The target is a bacterial methyl-accepting chemotaxis protein, a member of the receptor family that lets cells follow chemical gradients.

Target sequence: MHAVEALNQQAEKVEEIISLVSDIAEQTNLLTLNASIEAARAGEHGKGFAVVADEVRKLADESSKAVQGVRDLIQNIQSEVGNVVSNIESQVKAASDDLPKRRKQAKCLQLWKVLFK

The binder is a nanobody of 125 residues, numbered straight along the chain rather than by an antibody scheme.

Starting sequence: DVQLVESGGGLVQPGGSLRLSCAASGRTISTDVVGWFRQAPGKEREFVVAIGSRGITKDAVSLEGRFTISRDNAKNTVYLQINSLRPEDTAVYYCASVDLEKYGGGLTIDSFVYWGQGTLVTVSS

Predicted structure:
């Protein structure tokens, strides 16, 4: 089950990247809040700054939405992998009364469940 | 039905410190953007500091880092620590929160839809 372990490690790396981008998006969003307040206080002198702040705000919003979309996809993939592991485990359990050799496969599948949880 | 209640205001001497609390009910604010604002007598309300749902914070540029926001999600409460208090910090302090489900991650001052009634901080000379 080396491939199962590698898949779990890749999913964890993707989650770390999602978290980093989410933090950057929140940081950007709060920065543009501050910028929009300061631009309003500057009046005529702040109009160009206000336009830039609004464009950056839109990018932060788009980034947040894109990251949530990626997170949803990763969660769906993890759920489907879990279903596949469950189905294999059920097949191994059904055969375990007749064939002691299948106990090695069950132990490999239990390792997957530990790692993927 | 949503309430934000500020507390911890009072009279303090210059150079002192004060910690304000903003307790929420009727809504969980752990995933909100929460901000502190203040209004001094005869002046417009101004932004002080905000905290995002992931814990990122941002203060107003002019405040020189003397104001620190924190959150206790178990108590559904946000705090404002004010250090090195000056007479010009005398104001009514308000907390406010954003309903992120309505505003999609983009923020302006108009995004703050829930407001407390305020707590008075007086710094005597």
């Amino acid at each position: 089950m080396h491939a199962v372990e590698a898949l779990n490690q890749q999913a964890e790396k993707v989650e770390e990247i999602i978290s980093l981008v989410s933090d950057i998006a929140e940081q950007t969003n709060l920065l543009t809040l501050n910028a929009s307040i300061e631009a309003a206080r500057a009046g005529e002198h702040g109009k160009g700054f206000a336009v830039v702040a609004d464009e950056v705000r839109k990018l932060a919003d788009e980034s947040s939405k894109a990251v949530q979309g990626v997170r949803d996809l990763i969660q769906n993939i993890q759920s489907e992998v879990g279903n596949v592991v469950s189905n294999i485990e059920s097949q191994v359990k059904a055969a375990s009364d007749d064939l002691p050799k299948r106990r090695k496969q069950a132990k490999c599948l239990q390792l997957w469940k530990v790692l993927f949880k | 039905d949503v309430q934000l209640v500020e507390s911890g205001g009072g009279l303090v001497q210059p150079g002192g410190s004060l910690r304000l609390s903003c307790a929420a009910s009727g809504r969980t604010i752990s995933t909100d953007v929460v901000g502190w604002f203040r209004q001094a007598p005869g002046k417009e309300r101004e932004f002080v500091v905000a905290i995002g749902s992931r814990g990122i914070t941002k203060d107003a540029v002019s405040l020189e880092g003397r104001f620190t926001i924190s959150r206790d999600n178990a108590k559904n409460t946000v705090y404002l620590q004010i250090n090195s208090l000056r007479p010009e910090d005398t104001a009514v302090y308000y907390c406010a929160s954003v309903d992120l489900e309505k505003y999609g991650g983009g923020l302006t001052i108009d995004s703050f839809v829930y407001w407390g009634q305020g707590t008075l901080v007086t710094v005597s000379s």

The site lies on the target's helices, from S19 to R41 and from D54 to R71. It mixes charged side chains such as D23, E26 and R57 with the greasy L30, L33 and I37. Nothing here has been measured: the structures and outcomes all come from computer prediction. Each step makes its swaps in the binder's parent sequence, meaning the best design so far.

Step 1 makes L107->M and I109->V in CDR3, where L107 rests on the target's N29 and I109 grazes its L33. How does this variant bind compared with the parent sequence?

Result: It is predicted to bind about as the parent does, and the parent stays. M107 adds the target's L30, and V109 meets its I37. Trading one greasy side chain for another probably changes little.

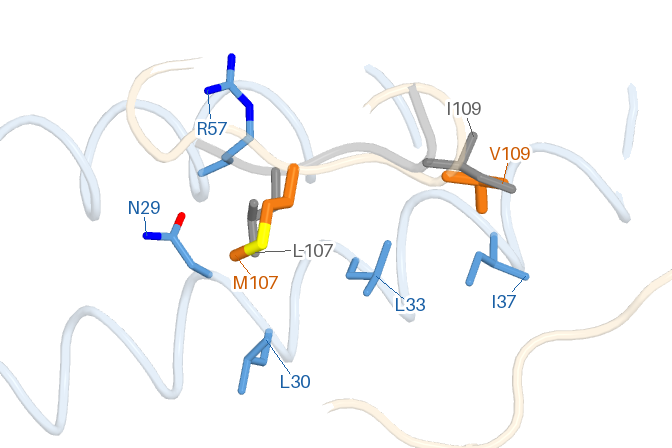
The binder's L107->M and I109->V near the target's N29, L30, L33 and I37, with old side chains gray, new ones orange and target residues blue. Only one of the repeated predictions is pictured each time, with dashes for its possible hydrogen bonds; a bond that most other predictions lack is treated as absent in the text.

Step 2 brings D59->R in CDR2 and G104->R in CDR3. The old residues only brush the target's N34 and D61, respectively. Would these swaps make a poorer binder?

Result: No, the model finds it about as good, and neither is kept. R59 hydrogen-bonds to the target's N34 through its backbone, but R104 stays marginal to D61, with no salt bridge to exploit its charge.

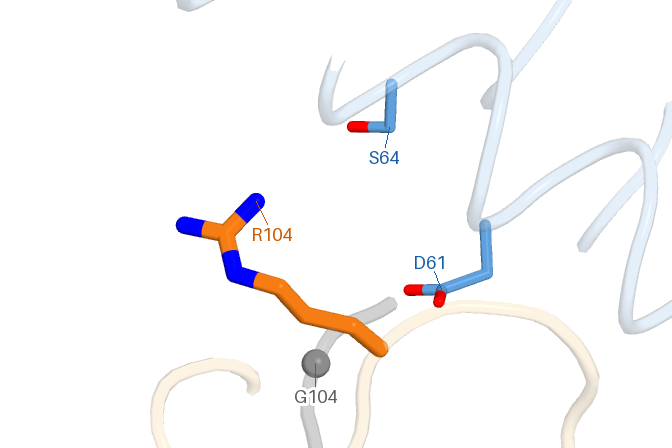
The binder's G104->R beside the target's D61 and S64.

Step 3 tries R54->K and F112->I. In CDR2, R54 hydrogen-bonds to the target's S19 and E26, lies against S22 and forms a salt bridge with D23, though the like-charged R71 is near. In CDR3, F112 sits on the target's L33. Would the variant hold on more firmly?

Result: No, far less firmly in the prediction, and it is dropped. No reliable pose emerges. Lysine keeps the charge but may not reproduce arginine's spread of hydrogen bonds; the smaller residue at 112 could equally be responsible.

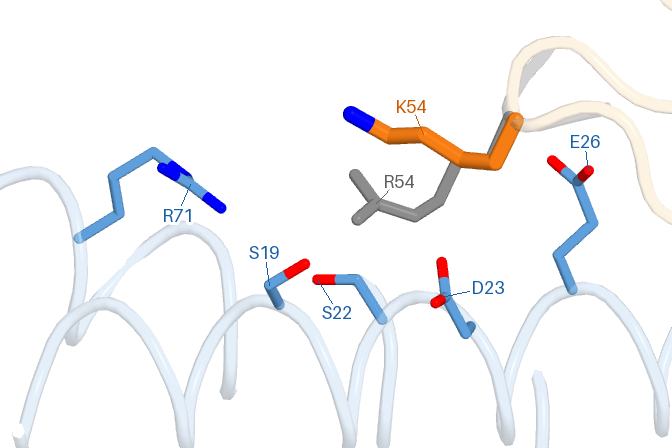
The binder's R54->K, laid onto the parent's pose, with the target's S19, D23 and E26.

Step 4 pairs R54->V with G55->Y. R54 ties together the target's S19, D23 and E26, and the backbone of G55 also bonds to E26. Would the variant bind any differently?

Result: Yes, it is predicted to bind far more weakly, with no dependable pose, and the parent stands. Valine cannot make a salt bridge, and tyrosine may distort a turn that needs glycine.

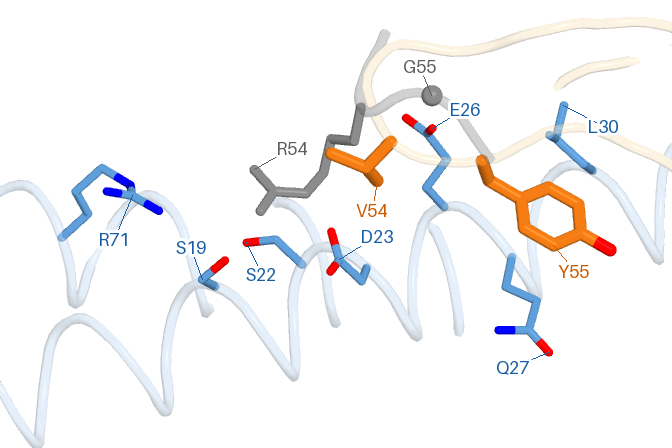
The binder's R54->V and G55->Y, laid onto the parent's pose, near the target's D23 and E26.

Step 5 combines G52->R, D59->Q and F112->W. G52 lies just within reach of the target's E26 and L30, D59 skims N34, and F112 leans on L33. How does this variant compare?

Result: Predicted binding is far weaker, and the swaps are discarded. The model cannot place the binder with confidence. Crowding at 52 or 112 is plausible, since both side chains grow.

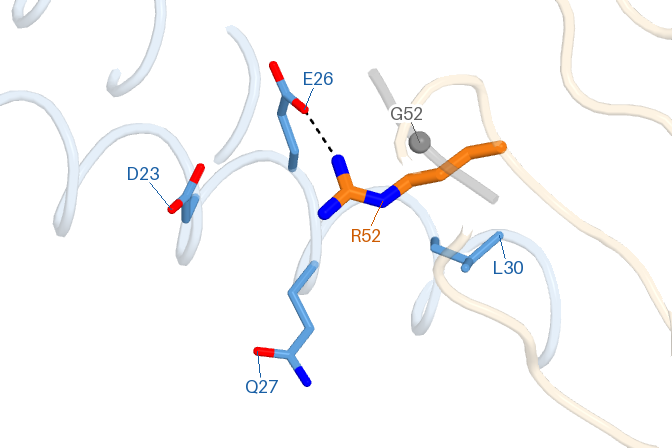
The binder's G52->R near the target's E26, Q27 and L30.

Suppose step 6 puts in R54->I and L107->Y, replacing the arginine paired with the target's D23 and the leucine lying on its N29. Does the binder become poorer?

Result: Yes, much poorer by prediction, so the parent remains. There is no trustworthy pose to inspect. Isoleucine offers nothing polar to the target's S19 or D23, though the tyrosine may contribute too.

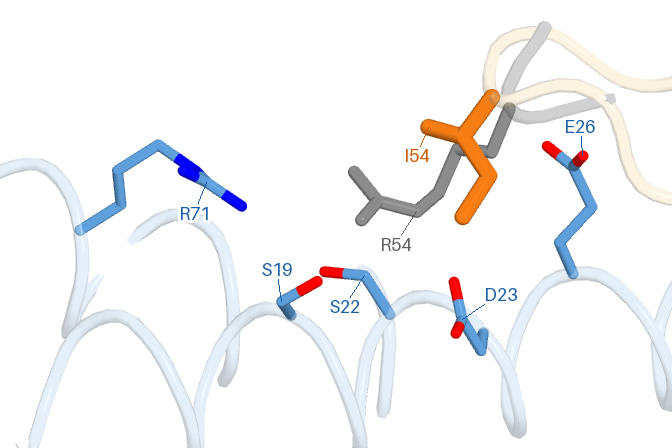
The binder's R54->I among the target's S19, S22, D23 and E26.

Step 7 makes R54->Y and K58->F in CDR2. R54 bonds to the target's S19, D23 and E26, while K58 stretches across L30 and L31. Would two aromatic rings give a firmer hold?

Result: No, the computed hold is far weaker, with no settled pose, and neither swap survives. Removing two positive charges beside an acidic stretch of the target may cost more than the rings can repay.

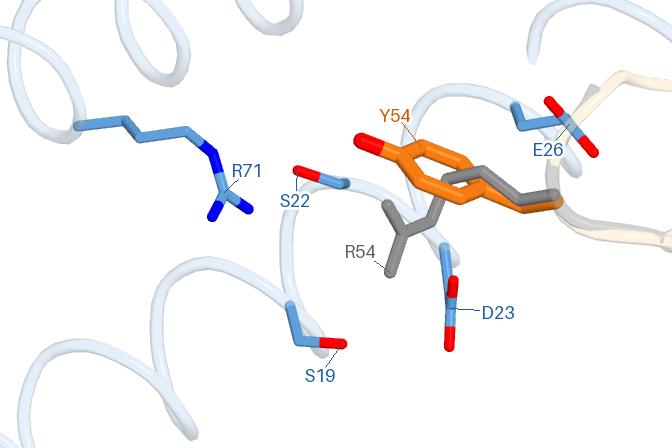
The binder's R54->Y, laid onto the parent's pose, by the target's S19, D23 and E26.

Step 8 replaces two glycines, G55->H and G104->F. The first bonds to the target's E26 through its backbone, and the second hardly reaches D61. Does binding change?

Result: Yes, it is predicted to weaken, and the parent is kept. The pose is uncertain. Glycine permits backbone shapes that other residues resist, so either loop may be strained.

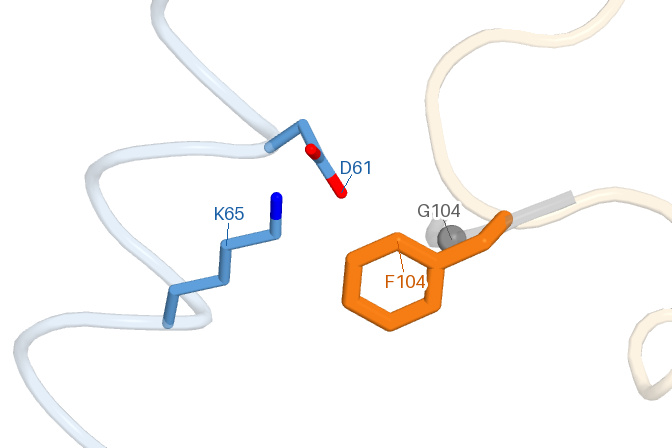
The binder's G104->F beside the target's D61 and K65.

Step 9 introduces G52->Y and K58->L. G52 has only glancing contact with the target's E26 and L30, and K58 lies over L30 and L31. How does this variant bind?

Result: Far more weakly, the model predicts, and it is set aside without a credible pose. Both variants with a large residue at 52 fare badly, suggesting little room there, though neither isolates that swap.

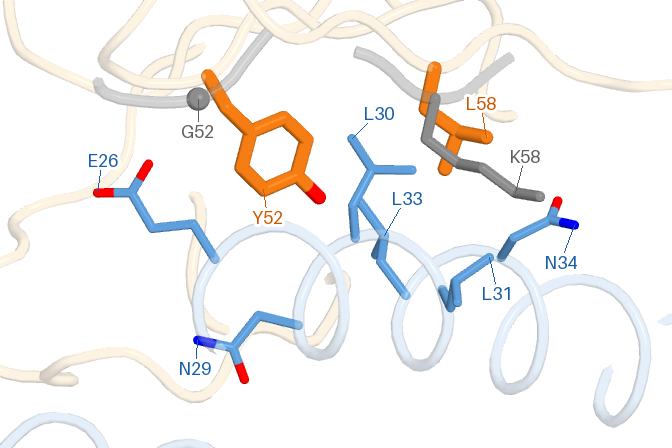
The binder's K58->L and G52->Y near the target's E26, L30, L31 and N34.

Step 10 takes K58->T with G106->A. K58 covers the target's L30 and L31, while G106 in CDR3 grazes R57 and D61. Would this be a poorer binder?

Result: No, a better one by prediction, and it becomes the parent sequence. T58 keeps the target's L30 and adds a hydrogen bond to N34, while A106 settles against R57. Threonine's methyl and hydroxyl seem suited to this greasy and polar spot, in a way phenylalanine and leucine are not, but the credit may be shared with alanine.

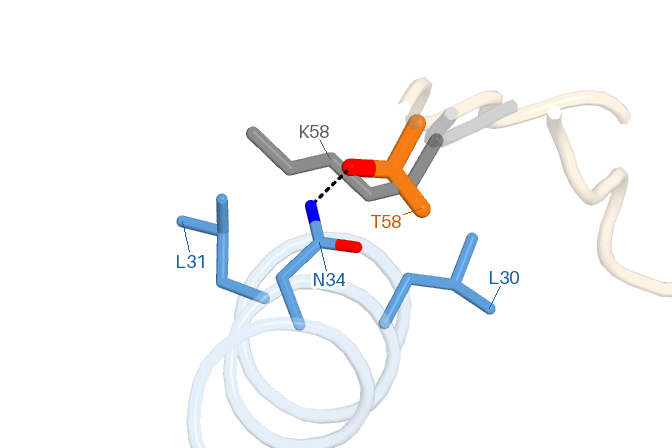
The binder's K58->T with the target's L30, L31 and N34.

Step 11 makes I56->Y and G105->F. In CDR2, I56 contacts the target's D23, Q27 and L30, and both touches E26 and bonds to it by its backbone. The backbone of G105, in CDR3, bonds to N29. Would the binder hold more firmly?

Result: No, far less firmly in the model, and the parent stays. F105 spreads over the target from A25 to S64, but Y56 loses E26 and L30, and the binder's R54 loses its bond to the S19 backbone. Adding both rings in this setting may push CDR2 out of position.

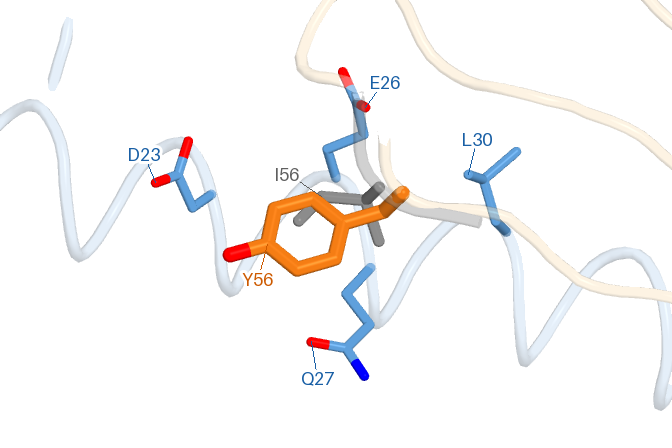
The binder's I56->Y with the target's D23, E26, Q27 and L30.

Step 12 joins S53->K, G55->Q and G105->A. S53 bonds to the target's E26 by side chain and backbone, G55 by backbone, and G105 bonds to N29. Would binding be any different?

Result: Yes, weaker as predicted by the model, and nothing carries forward. K53 keeps only the backbone bond, Q55 scarcely reaches the target's E26, and A105 exchanges N29 for contact with D61. The thinner bonding around E26 is a likely cause.

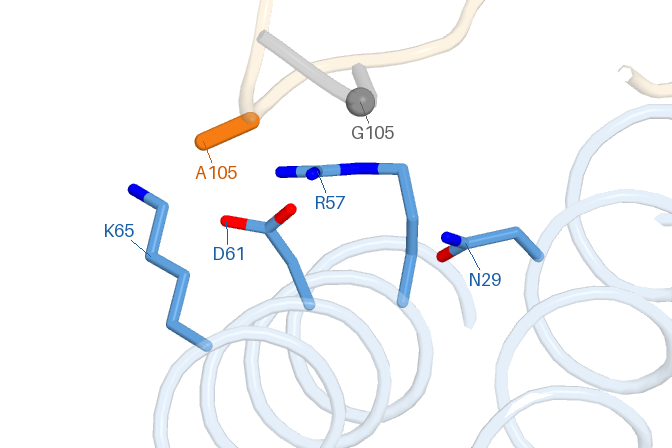
The binder's G105->A near the target's N29, R57 and D61.

Step 13 makes V33->T, I56->Y and L107->S. V33, in CDR1, touches the target's L30; I56 lies along D23, E26, Q27 and L30; L107 covers N29, L30 and L33. How does this variant compare with the parent sequence?

Result: It is predicted to bind more tightly, and all three swaps enter the new parent. Y56 now keeps the target's E26 and hydrogen-bonds to D23. S107 bonds to R57 and, by its backbone, to S36, while T33 only skims L30. The added polar bonds probably help, and the contrast with step 11 suggests that the tyrosine's fit depends on its companions.

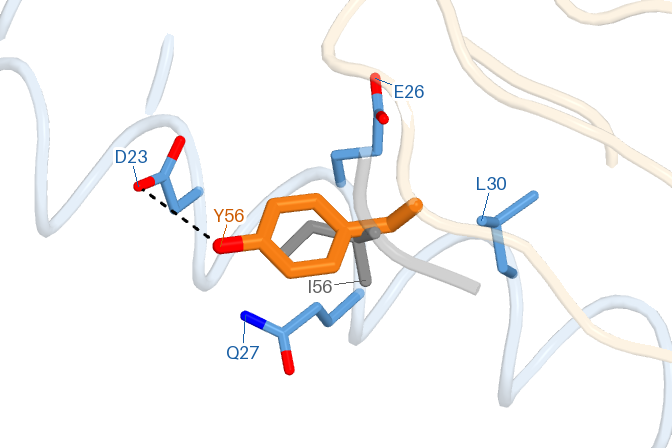
The binder's I56->Y against the target's D23, E26, Q27 and L30.

Suppose step 14 adds A50->M, S53->R and Y56->H, all in CDR2. A50 hardly touches the target's L30 and L33, S53 bonds to E26, and Y56 bonds to D23. Does the binder get poorer?

Result: Yes, the prediction is poorer, and the parent holds. M50 reaches the target's L30, L33 and N34, but the side-chain bonds from 53 to E26 and from 56 to D23 vanish. The binder's F47 and A106 also leave L33. The new packing apparently cannot cover these losses.

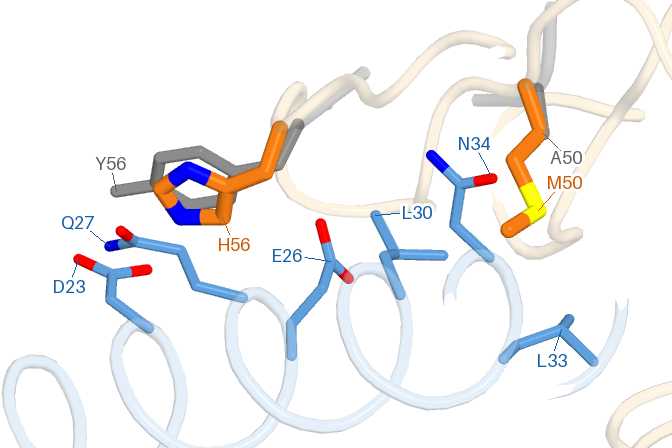
The binder's Y56->H and A50->M near the target's D23, E26, L30 and L33.

Step 15 tries R54->L, Y56->F and A106->V. R54 bonds to the target's S19, both R54 and Y56 bond to D23, and A106 now rests on L33. Would this greasier set hold more firmly?

Result: No, less firmly according to the model, and it is not kept. V106 still meets the target's L33, and L54 and F56 retain their backbone bonds to E26. The bonds to S19 and D23 are gone, however, which suggests that packing alone serves this polar patch poorly.

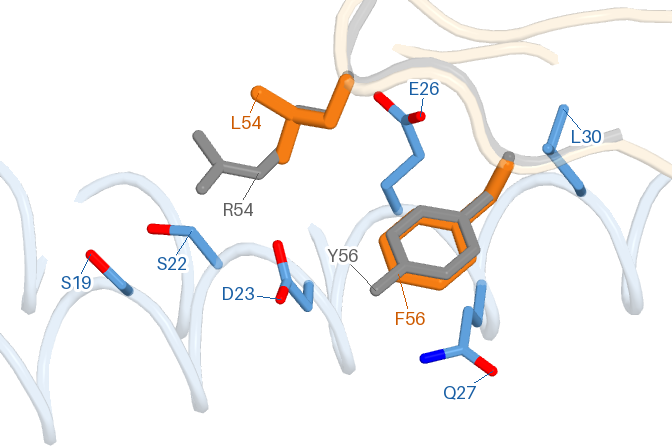
The binder's R54->L and Y56->F with the target's S19, D23 and E26.

Step 16 makes D59->R and G105->F. In this parent, the backbone of D59 bonds to the target's N34, and G105 only brushes N29 and R57. Would the variant bind any differently?

Result: Yes, more strongly in the prediction, and it becomes the parent sequence. R59 keeps the same backbone bond. F105 nestles among the target's A25, N29, R57, A60, D61 and S64, its backbone bonding to R57 and D61. Filling that space is the likelier source of the gain, though it is not isolated. Unlike in step 11, the ring arrives with T33 and S107 present, which may make room.

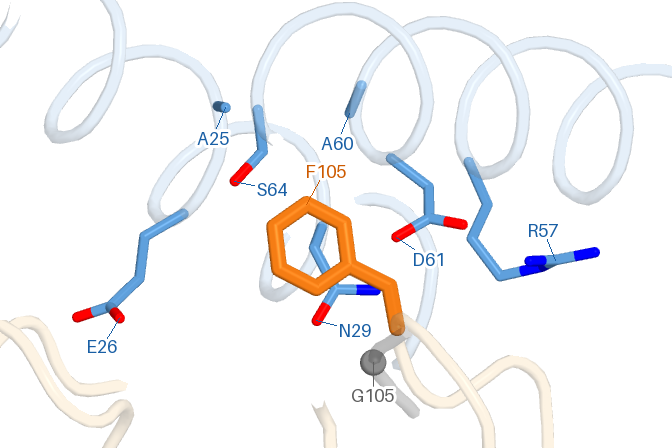
The binder's G105->F among the target's A25, N29, R57, A60, D61 and S64.

Step 17 pairs S53->T with G55->W, at two residues that hydrogen-bond to the target's E26. How does this variant bind?

Result: It is predicted to bind far more weakly, and the parent remains. T53 preserves serine's bonds, but W55 finds no stable contact, and the binder's R54 slips off the target's S19 and S22. The tryptophan probably deforms the turn.

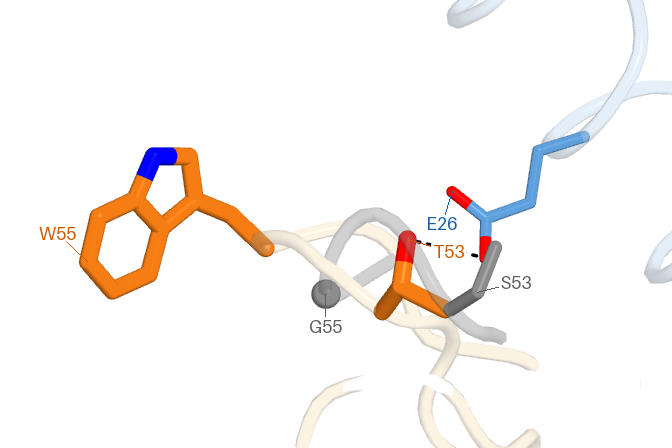
The binder's S53->T and G55->W beside the target's E26.

Suppose step 18 makes R54->F and G55->R. R54 engages the target's S19, S22, D23 and E26, and G55 bonds to E26. Is the binder poorer with its arginine moved along by one?

Result: Yes, far poorer in the model, with no convincing pose, and the swaps are dropped. A nearby positive charge seems unable to stand in for the original geometry.

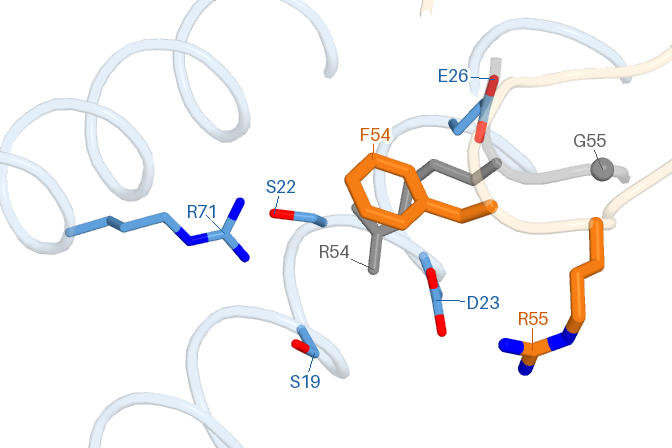
The binder's R54->F and G55->R near the target's S19, D23 and E26.

The best design overall comes from step 16 and carries V33->T, I56->Y, K58->T, D59->R, G105->F, G106->A and L107->S. It is predicted to bind far better than the start, although its modelled interface is only moderately confident.

Final sequence: DVQLVESGGGLVQPGGSLRLSCAASGRTISTDTVGWFRQAPGKEREFVVAIGSRGYTTRAVSLEGRFTISRDNAKNTVYLQINSLRPEDTAVYYCASVDLEKYGFASTIDSFVYWGQGTLVTVSS

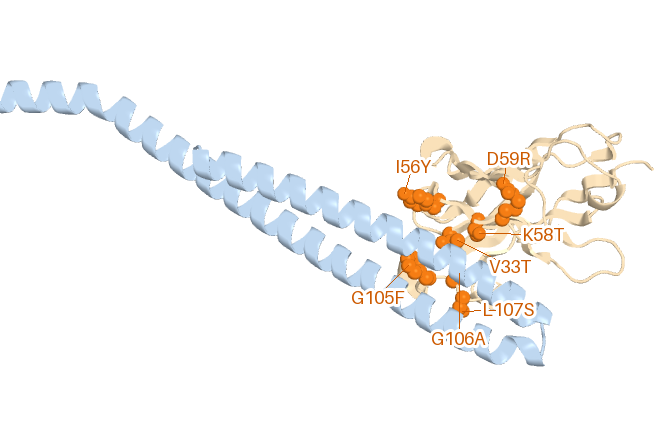
The whole final complex, with the target pale blue, the binder pale orange and the side chains that differ from the start as orange spheres.

So what does this target want? The predictions favor a CDR2 that surrounds the target's E26 with hydrogen bonds: a small hydroxyl at binder position 53, arginine at 54 for the target's S19 and D23, glycine at 55, and tyrosine at 56 for D23. Threonine at 58 suits the target's L30 and N34.

In CDR3, they favor phenylalanine at 105, between the target's A25 and A60, alongside small residues at 106 and 107, with serine reaching the target's S36 and R57. The binder's F112 and framework F47 cover the target's L33 and I37, and framework E46 pairs with its R41.

The predictions discourage replacing the binder's R54 or G55, enlarging G52, and putting long basic residues at 53. Every such variant loses, though always in company with other swaps. The rings at 56 and 105 also depend on context: they fare badly when added together early, yet both belong to the best design, with smaller or more polar residues at 33 and 107.